The nanobody covered a face of a Sphingomonadaceae PilZ domain-containing protein built mainly from strands and their connecting loops, where hydrophobic side chains lay among polar and acidic ones. Structures and outcomes alike were computed, with each effect judged by comparing predicted interfaces rather than by experiment.

Target: MIEQTVPYALAAEEDRCAPRFDVHIPSILRPSGEAGFKVIVTNLSVAGFACDVVTGMRAGARCWLTLPGLSGLQAEIVWNNHGAVGGAFSNLINEAVLATIVARYRTGG

Starting nanobody: QVQLQESGGGLVQPGGSLTLSCAASGYTSRIYSMGWFRQAPGKENEGVAAIHLSFGITTYADSVKGRFTISRDNAKDTVYLRMNSLKPEDTAIYYCASKTYDPRDRYRYAYWGQGTQVTVSS

In silico complex, binder last:
């Protein structure tokens, strides 16, 4: 059984169906066991995020993402490419909370 | 239709300093992030530093933290990489790259300069 990949792939596939929003949100990304650092979240859904960051974090890395006004959200890195990372949240964000954040930080306006 | 031009590369001794510049031209109002990447002979391209042009948030590769600083001018169409305490391992072609608000280019640096050589050698 591809234990880590299968649960992770199911979350990623569900995220593929969830609405994603282009945003620019100043946030804190904290790899587990390390100090956090500032990033810009550039894409957000109830299930996941992408952010601009130059980092060595690999897929499978555990981390915490702190969006403005929220407690840290537990997540796992899914990909690291071209100076950005994508991650999946361990628990979905409440849709009303997501809508509020997106309304404030949505790009393309 | 964004064009990037690097300058400031050259030969420097170990422990020395250089500052690279990258000037953006063309449709620059849509650029939101600029960064530096490097490629050493026989190695894959790696990210060095990036800056978000509106928020000023910077990120760095672990191998350069504390030695390199990325910054931007007031007009936000030129970025700089100040490189201090240079090591032979920093020898590479350094590329400037930019991201824009184009959904086709989501999550990637779509525009790249031609590169500038940095050589750290005695």
């Amino acid at each position: 059984m591809i234990e880590q990949t299968v649960p992770y792939a199911l979350a990623a596939e569900e995220d593929r169906c969830a609405p994603r929003f282009d945003v620019h949100i100043p946030s804190i990304l904290r790899p587990s066991g390390e100090a956090g650092f500032k990033v810009i979240v550039t894409n957000l859904s109830v299930a996941g995020f992408a952010c601009d960051v130059v980092t060595g974090m690999r897929a499978g890395a555990r981390c915490w993402l702190t969006l403005p006004g929220l407690s840290g959200l537990q997540a796992e890195i899914v990909w690291n490419n071209h100076g950005a990372v994508g991650g999946a949240f361990s628990n979905l964000i409440n849709e009303a909370v997501l809508a509020t954040i997106v309304a404030r930080y949505r790009t393309g306006g | 239709q964004v064009q990037l031009q690097e300058s400031g590369g050259g030969l420097v001794q170990p422990g020395g300093s250089l500052t690279l510049s990258c000037a953006a031209s063309g449709y620059t109002s849509r650029i939101y992030s600029m960064g530096w990447f490097r490629q050493a002979p026989g190695k894959e391209n790696e990210g060095v530093a990036a800056i978000h042009l509106s928020f000023g948030i910077t990120t760095y590769a672990d191998s350069v933290k504390g030695r390199f600083t990325i910054s931007r001018d007031n007009a936000k169409d030129t970025v700089y990489l100040r490189m201090n305490s240079l090591k032979p391992e920093d020898t590479a072609i350094y590329y400037c790259a930019s991201k824009t608000y184009d959904p086709r280019d989501r999550y990637r640096y779509a525009y790249w300069g031609q590169g500038t050589q940095v050589t750290v050698s005695s």

Residues were numbered sequentially along each chain, not by an antibody scheme. At the start, the binder's CDR2 lay across target His24, Pro26, Lys38 to Ile40, Val53 and Val54. CDR1 also reached target His24, and the framework met target His82. CDR3 made salt bridges to target Asp22 and Asp52 and laid a tyrosine beside target Trp79. Each variant was compared with its parent, the best design up to that point.

Phenylalanine in place of His52 and alanine in place of Thr58 in CDR2, with asparagine in place of Arg108 in CDR3, ranked worse. The variant could not be placed on the target with confidence. Binder His52 had hydrogen-bonded to target His24 and rested against Ile40, while the other swapped residues made little or no contact. A phenyl ring cannot make that bond, a possible but unisolated cause.

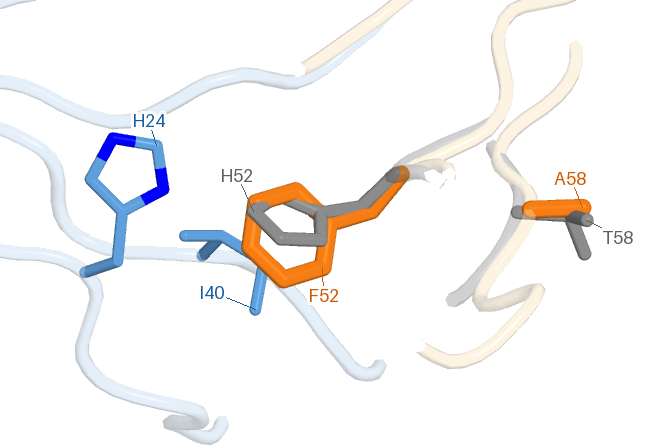
Phenylalanine in place of His52 and alanine in place of Thr58, laid onto the parent's pose near target His24 and Ile40, with old side chains gray, new ones orange and target residues blue. These views use one predicted model apiece and draw its polar contacts as dashes; the discussion ignores those that don't recur across predictions.

Tyrosine in place of Phe55 and valine in place of Ile57 in CDR2, with asparagine in place of Arg108, scored below the parent. No reliable pose emerged. Binder Phe55 had covered target His24, Pro26 and Ile40, and binder Ile57 had lain against Pro26 and Lys38 to Ile40. The shorter valine may have filled that space less well, but the swaps could not be separated.

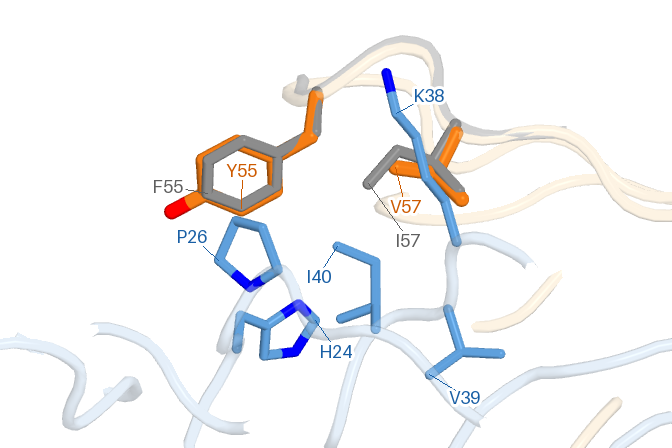
Tyrosine in place of Phe55 and valine in place of Ile57, laid onto the parent's pose near target His24, Pro26 and Ile40.

Alanine in place of Thr58, alone, ranked far better, and this variant became the parent. Both the old and the new side chain only grazed target Lys38, so their contacts did not explain the gain. The smaller residue may have let CDR2 settle differently.

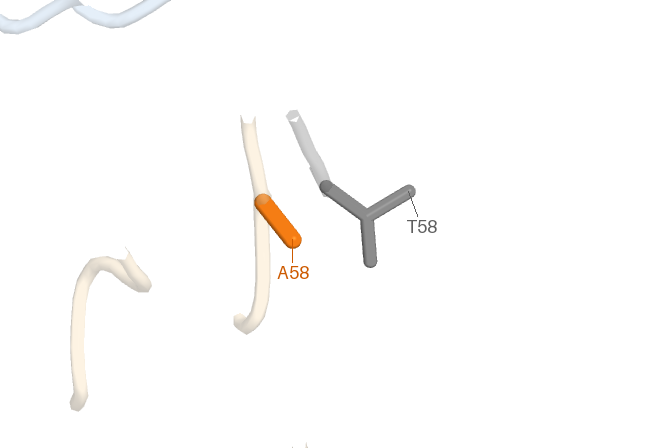
Alanine in place of Thr58, with no target residue near enough to draw.

Tyrosine in place of Phe55, tyrosine in place of CDR3 Asp105 and asparagine in place of Arg108 were together predicted to improve binding greatly, and all were carried forward. Binder Tyr55 kept the ring contacts with target His24, Pro26 and Ile40. Binder position 105 had no lasting contact before or after. In this parent, Arg108 had hydrogen-bonded to the backbone of target Gln4; asparagine instead leaned on target Thr5 and bonded to Asn81. Its short amide plausibly suited these polar neighbors, though no single swap could be credited.

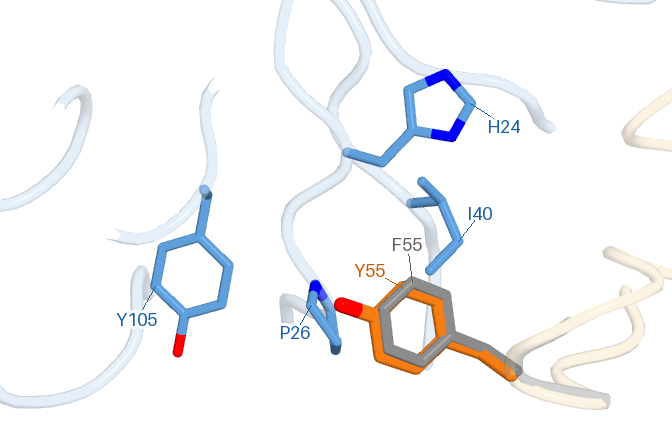
Tyrosine in place of Phe55, with target His24, Pro26, Ile40 and Tyr105.

Isoleucine in place of Tyr101, in CDR3, had a negative predicted effect. The tyrosine had rested against target His24 and Thr107, whereas isoleucine kept no consistent contact, probably for lack of reach. A new hydrogen bond from binder Tyr32 to target Asp52 did not make up the difference.

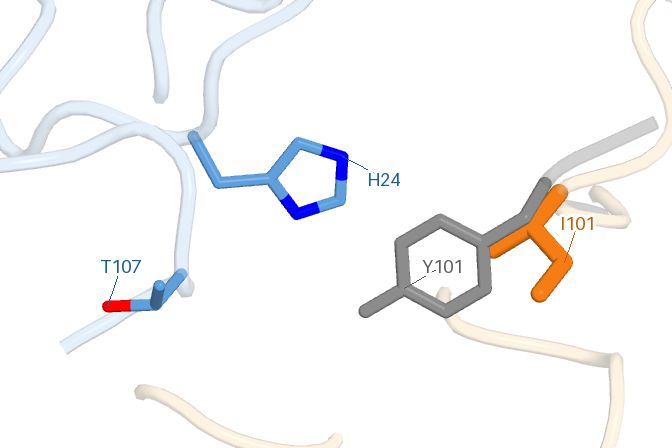
Isoleucine in place of Tyr101, with target His24 and Thr107.

Leucine in place of Ile57 was predicted to be very damaging. The binder's position became uncertain, where isoleucine had fitted against target Pro26 and Lys38 to Ile40. The two side chains match in size and are both hydrophobic, which suggested that the position of the branch mattered.

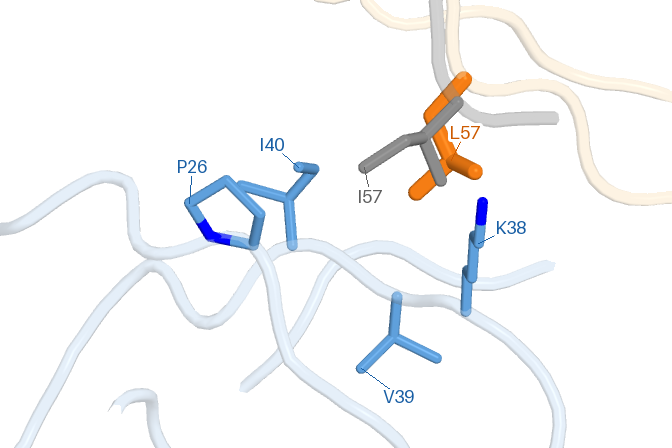
Leucine in place of Ile57, with target Pro26 and Lys38 to Ile40.

Asparagine in place of Arg106, in CDR3, ranked far worse. The arginine had formed a salt bridge with target Asp22, and the variant had no dependable pose. A short, neutral amide presumably offered neither the reach nor the charge for that pairing.

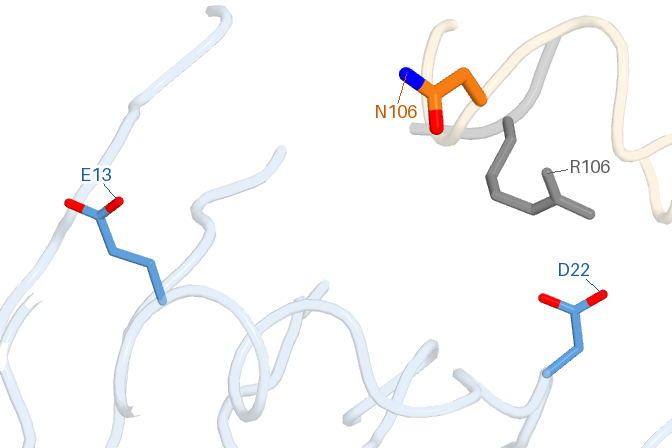
Asparagine in place of Arg106, with target Glu13 and Asp22.

Valine in place of Ile57, threonine in place of Tyr101 and glycine in place of CDR3 Tyr107 scored far below the parent. Valine held on to target Lys38 to Ile40 but lost Pro26, and threonine fell away from His24 and Thr107. Glycine gave up both the packing against target Asn43, Ala50 and Trp79 and a backbone hydrogen bond to Asn81. Each swap shrank a contacting side chain, so the cost was probably shared.

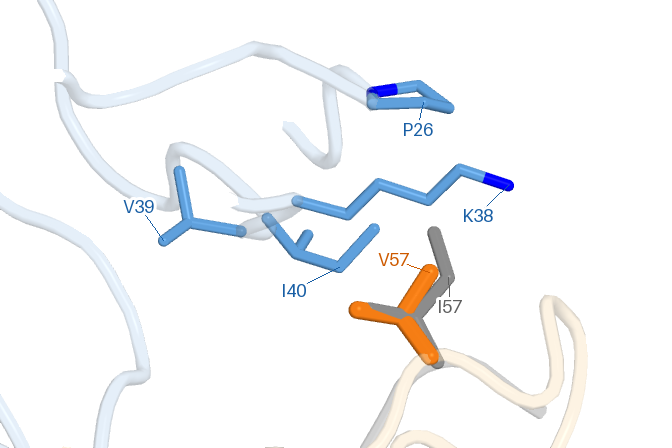
Valine in place of Ile57, with target Pro26 and Lys38 to Ile40.

Phenylalanine in place of Tyr32 and isoleucine in place of Ser33 in CDR1, with leucine in place of Ile57, were predicted to impair binding severely. The pose was unresolved. Binder Tyr32 had lain against target His24, and Ser33 had only brushed target Asp52. Since the leucine was very damaging alone, little could be learned about CDR1.

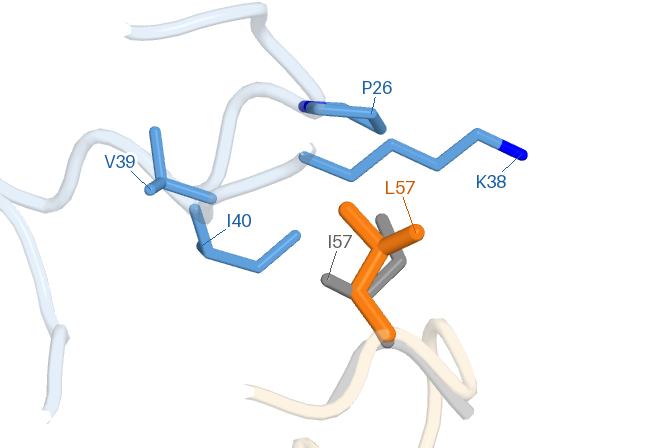
Leucine in place of Ile57, laid onto the parent's pose near target Pro26 and Lys38 to Ile40.

Leucine in place of Tyr55 ranked worse. It preserved the hydrophobic contacts with target Pro26 and Ile40 but no longer met His24. Phenylalanine and tyrosine had both reached that histidine, suggesting that a flat ring spanned the patch better.

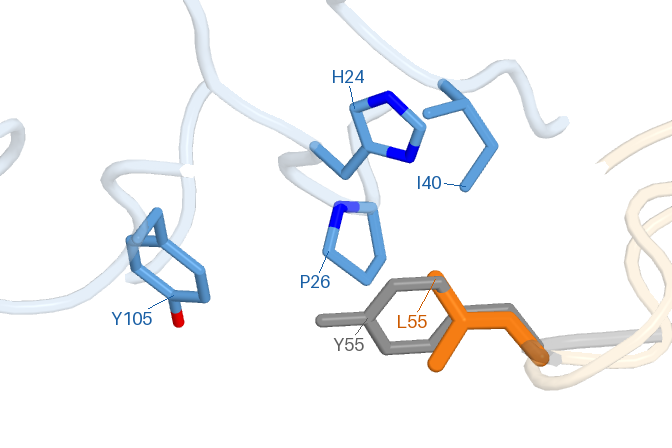
Leucine in place of Tyr55, with target His24, Pro26 and Ile40.

With tryptophan in place of CDR2 Thr59 and histidine in place of both Arg106 and Tyr107, the predicted effect was strongly negative. No trustworthy complex resulted. Binder Thr59 had nestled against target Phe37, Val53 and Val54 and hydrogen-bonded to the Val54 backbone, where an indole might not fit. The short, mostly neutral histidines also put the Asp22 salt bridge and the Trp79 packing at risk.

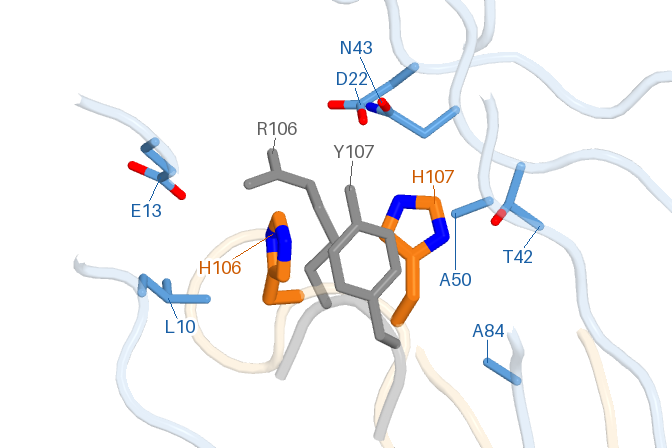
Histidine in place of both Arg106 and Tyr107, laid onto the parent's pose near target Asp22, Asn43 and Ala50.

Serine in place of Ile57 scored far below the parent. The modelled binder had no settled position. A small polar group probably could not replace isoleucine's hydrocarbon against target Pro26, Val39 and Ile40.

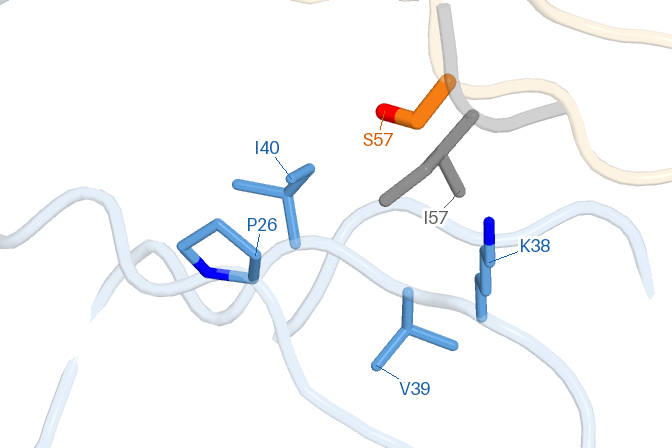
Serine in place of Ile57, with target Pro26 and Lys38 to Ile40.

Phenylalanine in place of Ile57 was predicted to be highly damaging. The ring touched the same target residues as isoleucine, but binder Tyr101 lost its contact with target Thr107. The extra bulk may have shifted the binder. Together with leucine and serine, this pointed to a need for a particular shape as well as hydrophobicity.

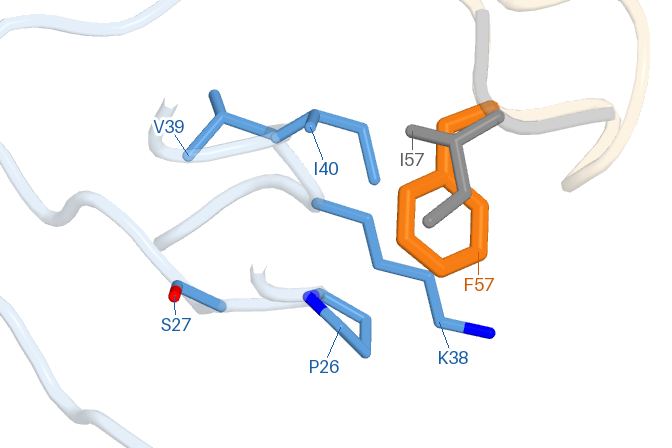
Phenylalanine in place of Ile57, with target Pro26, Ser27 and Lys38 to Ile40.

Serine in place of Thr59, with lysine in place of both Arg106 and Tyr107, ranked far worse. The prediction gave no clear pose. Serine kept the hydroxyl but lacked threonine's methyl for packing near the target valines. Lysine preserved the charge that had faced target Asp22, without arginine's broad guanidinium, and offered no ring beside Trp79. Any of these could have contributed.

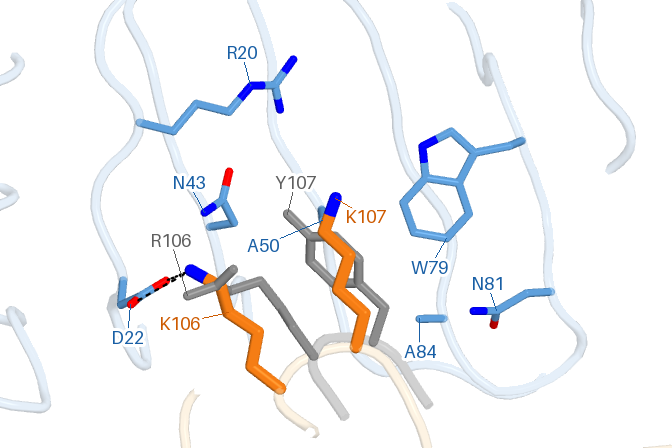
Lysine in place of both Arg106 and Tyr107, with target Arg20, Asp22, Asn43 and Trp79.

Tyrosine in place of Thr59 had a large negative predicted effect. The binding arrangement was left in doubt. Threonine had combined close packing on target Phe37, Val53 and Val54 with a bond to the target backbone; tyrosine probably crowded that spot and held its hydroxyl too far out.

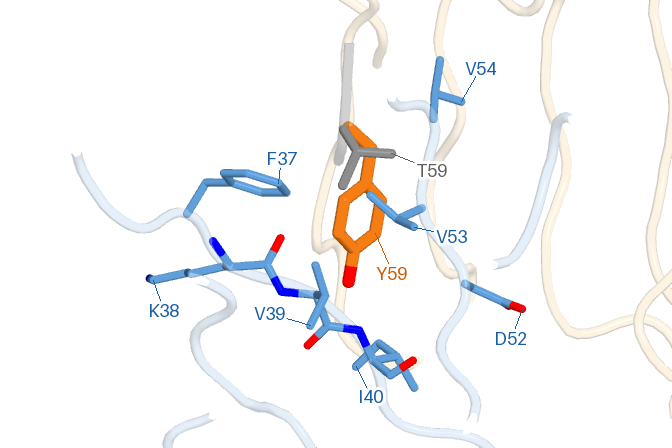
Tyrosine in place of Thr59, laid onto the parent's pose near target Phe37, Val53 and Val54.

Asparagine in place of Tyr32, phenylalanine in place of Tyr101 and serine in place of Asn108 scored far below the parent. Binder Asn32 stayed against target His24 and hydrogen-bonded to it, and Ser33 gained a bond to target Asp52. However, binder His52 lost its bond to His24, Phe101 kept His24 but missed Thr107, and Ser108 left Thr5 and merely skimmed Asn81. The new bonds apparently did not offset these losses.

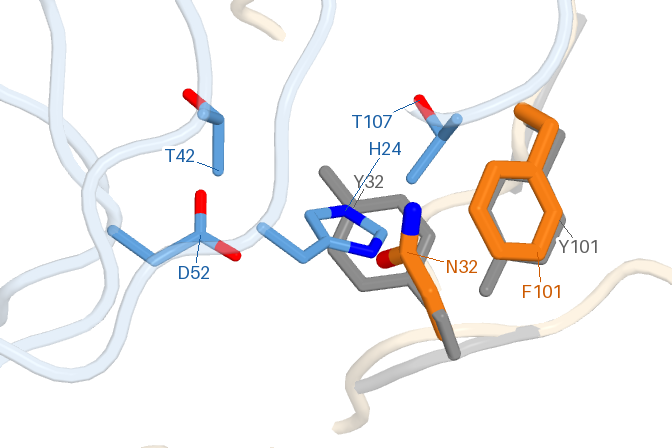
Phenylalanine in place of Tyr101 and asparagine in place of Tyr32, with target His24, Asp52 and Thr107.

Lysine in place of CDR2 Ser54, threonine in place of Tyr101 and glycine in place of Tyr107 were predicted to impair binding greatly. Binder position 54 made no stable contact either way, while both tyrosine positions lost theirs. The same tyrosine swaps had accompanied a large drop earlier, making the missing rings the likelier cause.

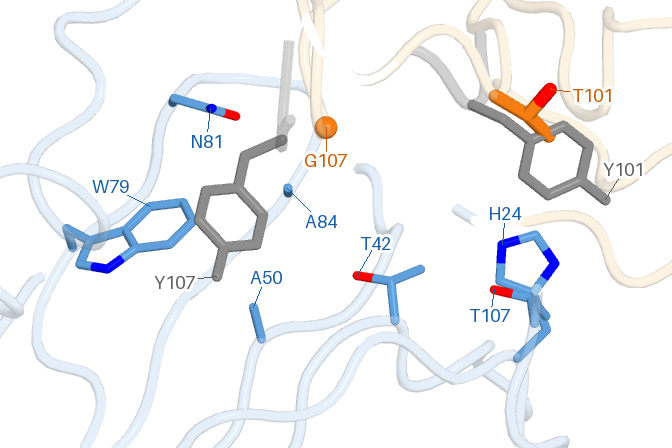
Glycine in place of Tyr107 and threonine in place of Tyr101, with target His24, Ala50, Trp79 and Thr107.

Alanine in place of Tyr32, tryptophan in place of Ala50 at the start of CDR2, and lysine in place of Tyr107 ranked far worse. No convincing pose remained. The swaps removed the rings that had met target His24 and Trp79 and added bulk where binder Ala50 had just reached target Val54. Lost packing and crowding were both plausible.

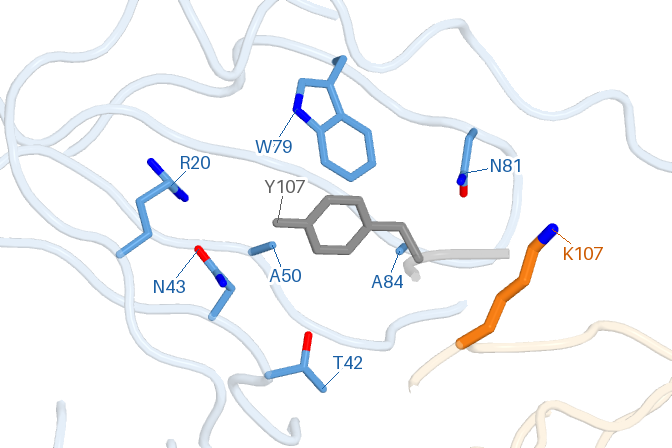
Lysine in place of Tyr107, laid onto the parent's pose near target Asn43, Ala50 and Trp79.

Tryptophan in place of Arg106 was predicted to be severely damaging. The binder could not be reliably positioned. An uncharged indole cannot form the salt bridge to target Asp22, so bulk seemed no substitute for arginine's long, charged side chain.

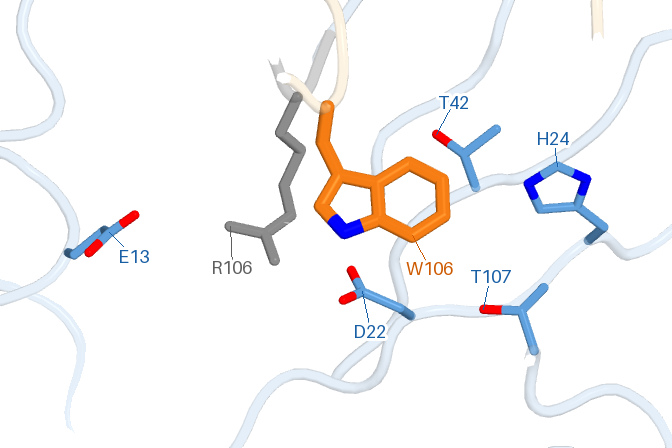
Tryptophan in place of Arg106, laid onto the parent's pose near target Glu13, Asp22 and His24.

The best design overall carried tyrosine in place of Phe55, alanine in place of Thr58, tyrosine in place of Asp105 and asparagine in place of Arg108. It ranked far better than the starting nanobody, and its interface was predicted with confidence.

Final nanobody: QVQLQESGGGLVQPGGSLTLSCAASGYTSRIYSMGWFRQAPGKENEGVAAIHLSYGIATYADSVKGRFTISRDNAKDTVYLRMNSLKPEDTAIYYCASKTYDPRYRYNYAYWGQGTQVTVSS

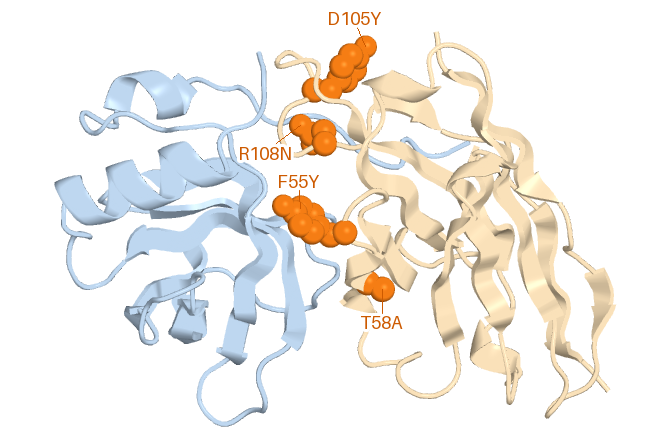
The final complex, with the target pale blue, the binder pale orange and side chains that differ from the start as orange spheres.

On this target, the predictions favored a closely fitted CDR2: an aromatic ring at binder position 55 over target His24, Pro26 and Ile40, isoleucine at 57 along the adjoining strand, alanine at 58, and a compact threonine at 59 bonding to the target Val54 backbone. In CDR3 they favored tyrosine at 101 reaching target His24 and Thr107, and arginine at 106 pairing with target Asp22.

The evidence was less direct for binder Tyr107 against target Trp79, Asn108 beside target Asn81, and Tyr32 and His52 at target His24, all changed only in combinations. Binder Lys99, paired with target Asp52, and framework Phe37, against target His82, were never varied. The predictions argued against reshaping Ile57, enlarging Thr59, removing the charge of Arg106, or trading the contacting tyrosines for smaller side chains.